Target, a tetratricopeptide TPR_2 repeat protein from Nostocales: MIKYEQGDKETAIKQWQKAMKIDNKSAEPILALAVALYTKGEQQQAYQLAETALKLDKNFADTNFLKKNLWGDKIIADTQKLLSTPKMKTLLSQLR

Starting binder, a nanobody (VHH) numbered sequentially along its chain: EVQLVESGGGLVQAGGSLRLSCVASGIDVEDSLLAWYRQPPGNERDWVATIVISVIVYADSVKGRFTVSRDNAKNTLYLQMNSLEPEDTATYYCWDFQNDIWGQGTLVTVSS

The site lay mostly on the target's helices. The binder's CDR2 rested against a largely hydrophobic patch of target M20, I30, L33 and L49, while its framework met target E42, Q44, Q45, Q48 and K87. CDR1 reached target K21 and L37, and CDR3 touched target I13, K14, L37, K40 and E42.

All structures and binding effects here are model predictions, not experimental findings. Each step mutated the working design, the best binder up to that point.

## Step 1: S54->A

The modeled complex suggested that S54->A left binding about the same. In CDR2, alanine rested against the target's loop residue N24 just as serine had, so the hydroxyl appeared dispensable. The working design kept S54.

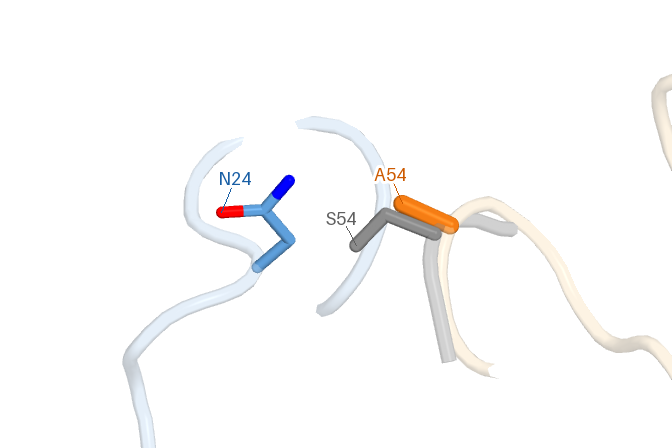
S54->A beside target N24, with the old side chain in gray, the new one in orange and target residues in blue. These views use one predicted model apiece and draw its polar contacts as dashes; the text goes by what most predictions agree on, which may be fewer bonds.

## Step 2: I53->V

The binder carrying I53->V roughly matched the working design in predicted binding. The shorter branched side chain preserved CDR2's packing against target M20 and K21 and also touched Q17. Either residue seemed able to cover this surface, and I53 stayed.

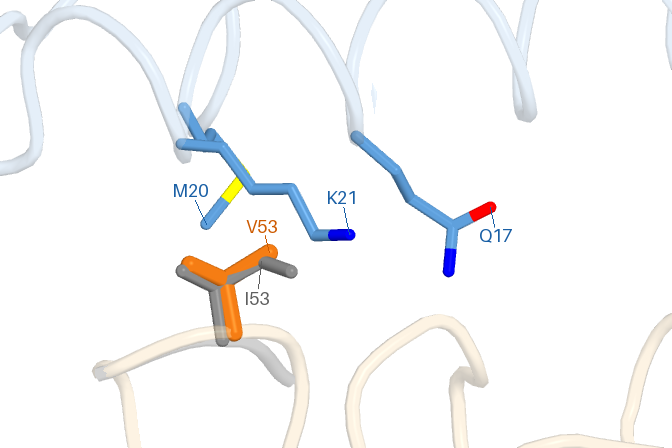
I53->V with target Q17, M20 and K21.

## Step 3: L33->F and Y58->T

With L33->F and Y58->T together, predicted engagement of the target was essentially unchanged. In CDR1, F33 kept leucine's contact with target L37 and added Q17, while CDR2 position 58 only grazed target Q48 before and after. Elsewhere, a new hydrogen bond from binder D60 to target Q48 came with the loss of binder W95's packing on target E42. Neither mutation was kept.

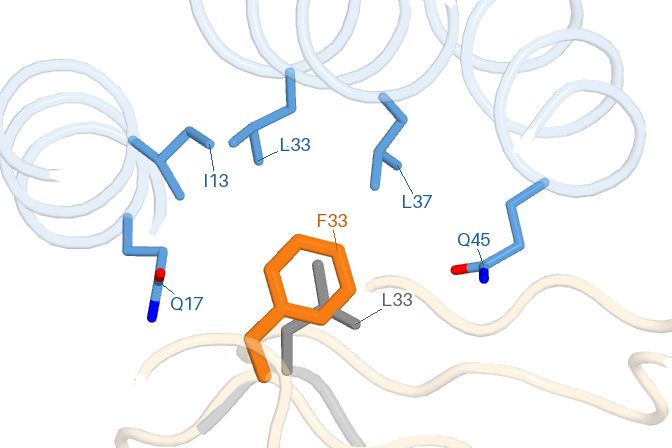
L33->F among target I13, Q17, L33, L37 and Q45.

## Step 4: D31->L and Y58->T

The variant combining D31->L and Y58->T was predicted to bind about as tightly as the working design. Leucine in CDR1 replaced a salt bridge to target K21 with packing. Binder T58 made a backbone hydrogen bond to target Q48, binder K63 lost its bond to that residue, and CDR3 gained some packing. These changes may have offset one another, and both mutations were dropped.

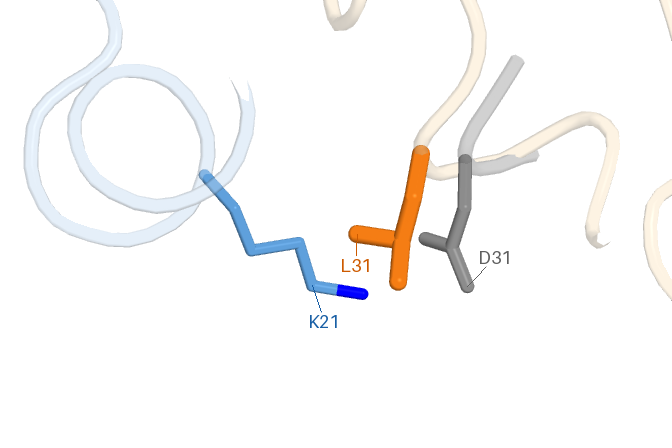
D31->L next to target K21.

## Step 5: D31->Y

Modeling indicated that D31->Y made little difference to binding. Tyrosine also traded the salt bridge for packing on target K21, whose long aliphatic stem can support a ring. CDR3 gained contacts with target A36 and L37, while binder V55 lost target I30. The salt bridge seemed replaceable in this design, but D31 remained.

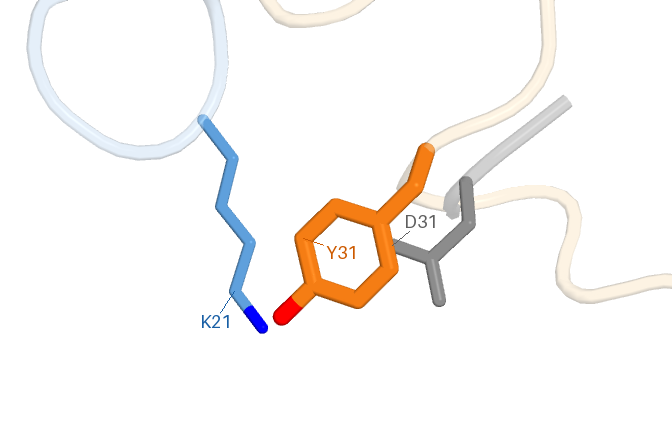
D31->Y next to target K21.

## Step 6: Q98->E

Carrying Q98->E, the binder performed on a par with the working design in the predictions. This CDR3 residue lay against target K14, a plausible partner for an acid, yet glutamate merely packed there as glutamine had. No salt bridge formed, and the mutation was set aside.

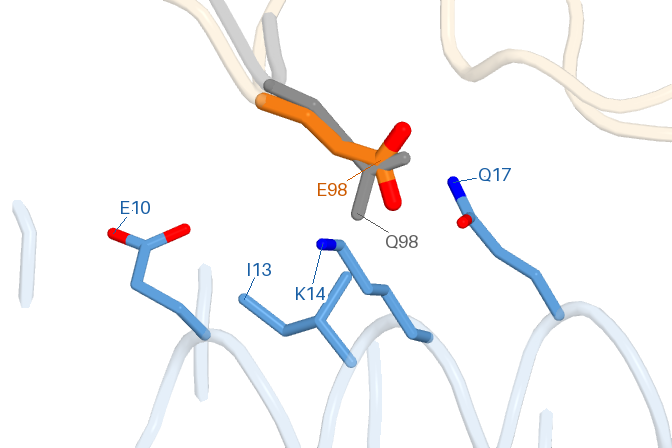
Q98->E near target E10, I13, K14 and Q17.

## Step 7: L33->A

Predicted engagement by the L33->A variant waned. The binder's leucine had packed against target L37, whereas alanine only brushed target Q17, and minor gains elsewhere did not compensate. Since phenylalanine had been tolerated in step 3, the position probably needed enough hydrophobic bulk to reach target L37. Binder L33 was retained.

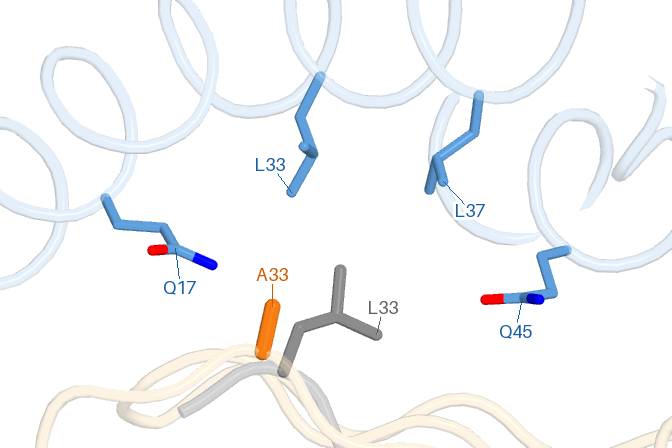
L33->A with target Q17, L33, L37 and Q45.

## Step 8: F97->W

Taken alone, F97->W was expected to leave affinity about where it was. The larger CDR3 ring kept the contacts with target I13, L37 and K40 and extended to E10, while binder D31 gained a backbone hydrogen bond to target Q17. The extra contact brought no clear benefit, so the mutation was not adopted.

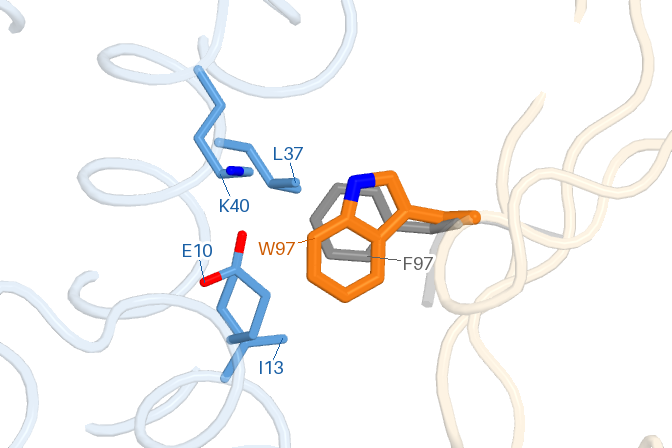
F97->W against target E10, I13, L37 and K40.

## Step 9: S54->T

The modeled complex suggested that S54->T had no real effect on binding. Threonine packed on target N24, as serine and alanine had, implying little preference among small side chains here. S54 stayed.

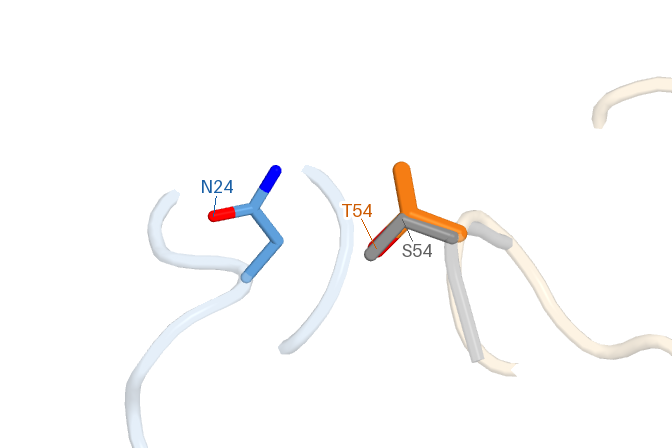
S54->T beside target N24.

## Step 10: T50->H

The binder with T50->H fell far below the working design in predicted binding. Threonine in CDR2 had hydrogen-bonded to target Q45, and the variant could not be placed reliably on the target. Histidine can form hydrogen bonds too, but its ring may have been too large for the space. The mutation was rejected.

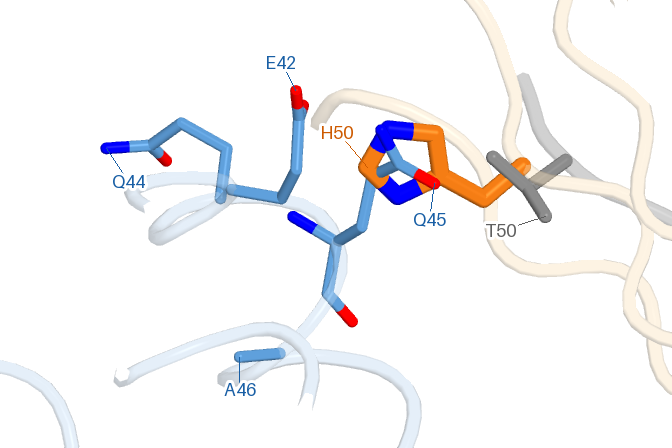
T50->H laid onto the earlier design's pose, with target E42, Q44, Q45 and A46.

## Step 11: T50->I

Computed engagement by the T50->I variant dropped sharply. Again, no dependable binding pose emerged. Isoleucine is branched like threonine, but larger and without the hydroxyl. Both replacements pointed to a need for a small polar partner for target Q45, although they did not separate size from hydrogen bonding. T50 was kept.

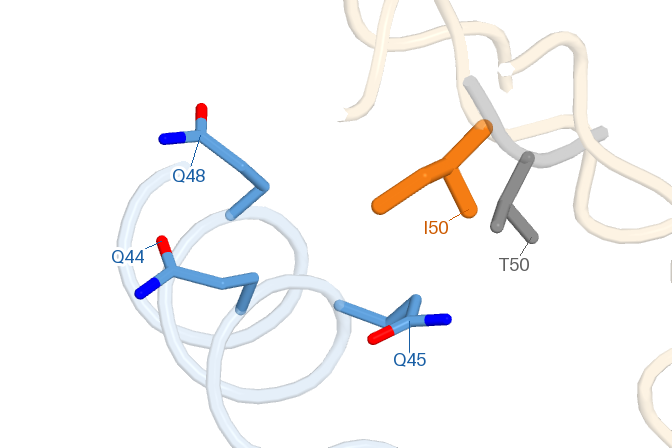
T50->I near target Q44, Q45 and Q48.

## Step 12: D28->T and F97->L

Together, D28->T and F97->L were predicted to bind more tightly than the working design. CDR1 position 28 had no persistent target contact with either residue. Binder L97 kept target L37, gave up I13 and K40, and reached E42, while binder D31 gained a backbone hydrogen bond to target Q17.

That bond had also appeared in step 8 without benefit, so the contacts offered no clear explanation. Neither mutation was tested alone, and both entered the working design.

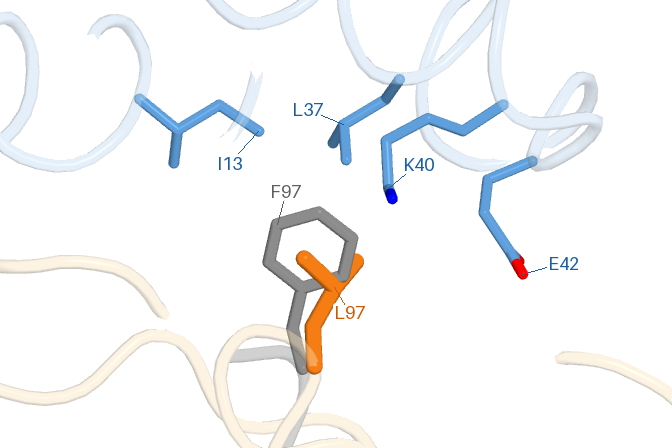
F97->L with target I13, L37, K40 and E42.

## Step 13: Q98->D

Modeling indicated that Q98->D tightened binding. In the updated working design, glutamine packed on target I13 and hydrogen-bonded to Q17. Aspartate shed the packing but kept the bond. Its charge may have suited nearby target K14, though no salt bridge was seen. Glutamate had not helped in step 6, so the shorter side chain or the changed neighbor at 97 may also have mattered. D98 was carried forward.

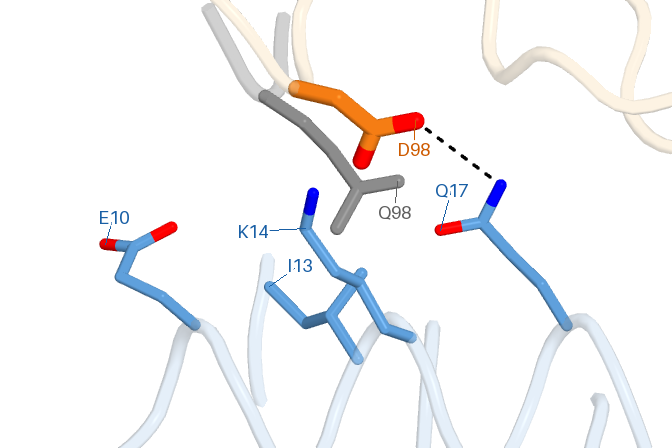
Q98->D near target E10, I13, K14 and Q17.

## Step 14: D31->W

The binder carrying D31->W underperformed the working design in predicted binding. Tryptophan packed on target K21, giving up both the salt bridge and the backbone hydrogen bond to target Q17. Binder L33 also lost contact with the target's own L33. Leucine and tyrosine had been tolerated before that hydrogen bond was part of the working design, so its loss, or tryptophan's bulk, may explain the difference. D31 stayed.

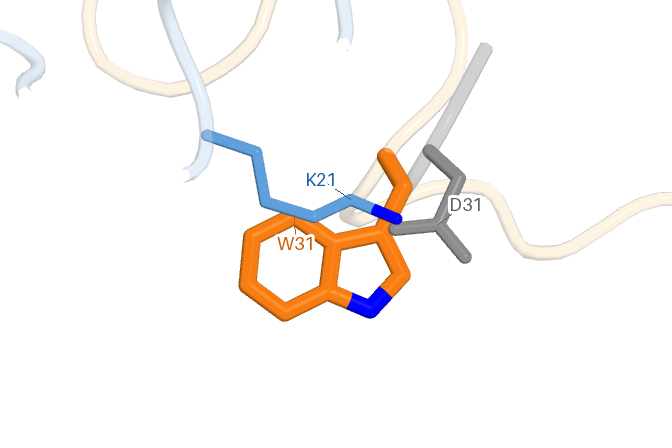
D31->W next to target K21.

## Step 15: I53->S and D98->Y

With I53->S and D98->Y, predicted engagement fell steeply. Binder S53 still touched target M20 and hydrogen-bonded to its backbone, but no longer packed on K21. Binder Y98 lay against target K14 and lost the bond to Q17. Reduced hydrophobic cover and the missing acid could each have contributed, and both mutations were discarded.

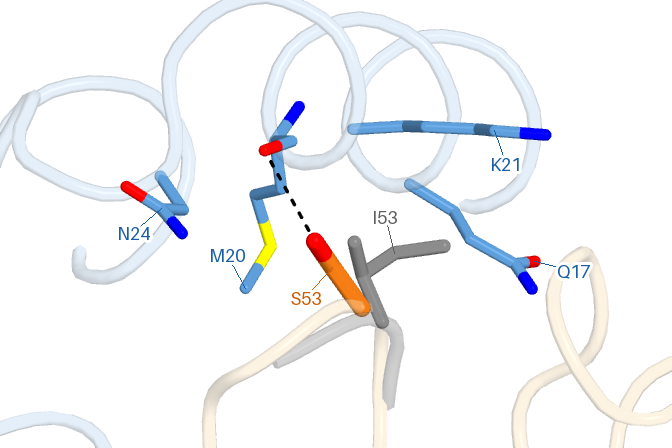
I53->S with target Q17, M20, K21 and N24.

## Step 16: D98->T

On its own, D98->T was expected to bind less tightly than the working design. Threonine kept the hydrogen bond to target Q17 and added packing on K14 and Q17. That bond was therefore apparently not the whole story, which supported a role for aspartate's charge. D98 was retained.

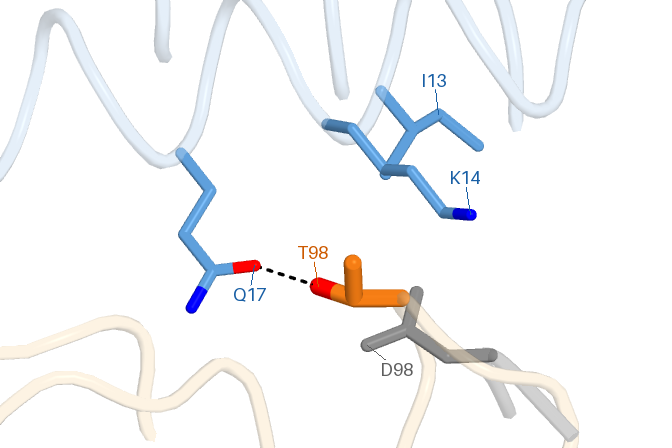
D98->T with target I13, K14 and Q17.

## Step 17: W95->R

The modeled complex suggested that W95->R strengthened binding. Tryptophan in CDR3 had simply packed against the target's loop residue E42, whereas arginine formed a salt bridge with it. Binder D98 also gained a salt bridge to target K14. Better charge matching at both places probably accounted for the gain, and R95 joined the working design.

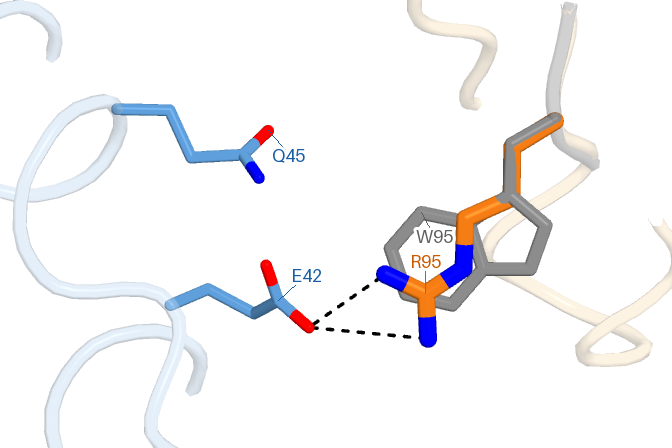
W95->R with target E42 and Q45.

## Step 18: L97->D

The binder with L97->D trailed the working design in predicted binding. Aspartate exchanged packing on target E42 for a hydrogen bond to Q45, and binder D31 lost its backbone bond to target Q17. An acid near target E42 and L37 was plausibly a poorer fit than the hydrophobic residues tried here. L97 stayed.

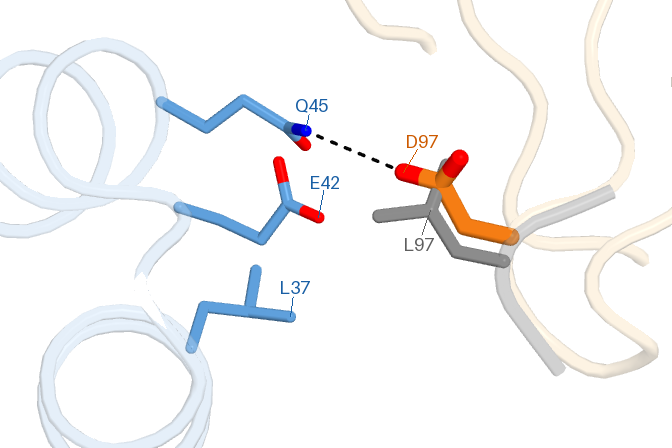
L97->D near target L37, E42 and Q45.

## The resulting design

The best design overall came from step 17 and carried D28->T, W95->R, F97->L and Q98->D. It was predicted to bind far better than the starting nanobody, with a confidently modeled interface.

Final sequence: EVQLVESGGGLVQAGGSLRLSCVASGITVEDSLLAWYRQPPGNERDWVATIVISVIVYADSVKGRFTVSRDNAKNTLYLQMNSLEPEDTATYYCRDLDNDIWGQGTLVTVSS

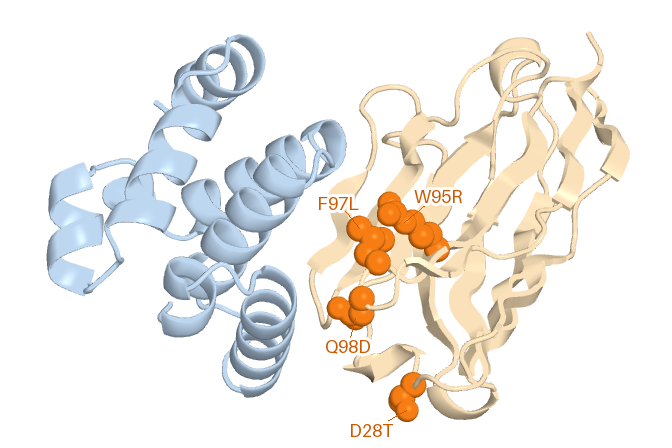
The whole final complex, with the target in pale blue, the binder in pale orange and side chains that differ from the start as orange spheres.

## What this target wants

The predictions favored charge matching in CDR3, with binder R95 facing target E42 and binder D98 facing target K14 and Q17. Between them they favored a hydrophobic residue at 97, although leucine's advantage was seen only alongside T28. They also favored a small polar T50 for target Q45, a sizable hydrophobic residue at binder position 33, and keeping D31 for target Q17 and K21.

Binder V52, I53, V55 and V57 covered the hydrophobic patch, with valine also acceptable at 53, while position 54 tolerated each small residue tried. Framework Y37, W47, D60 and K63 supplied contacts with target E42, Q44, Q45, Q48 and K87, but were never varied.

The predictions argued most strongly against histidine or isoleucine at binder position 50, and against pairing S53 with Y98. They also disfavored alanine at 33, tryptophan at 31, aspartate at 97 and threonine at 98.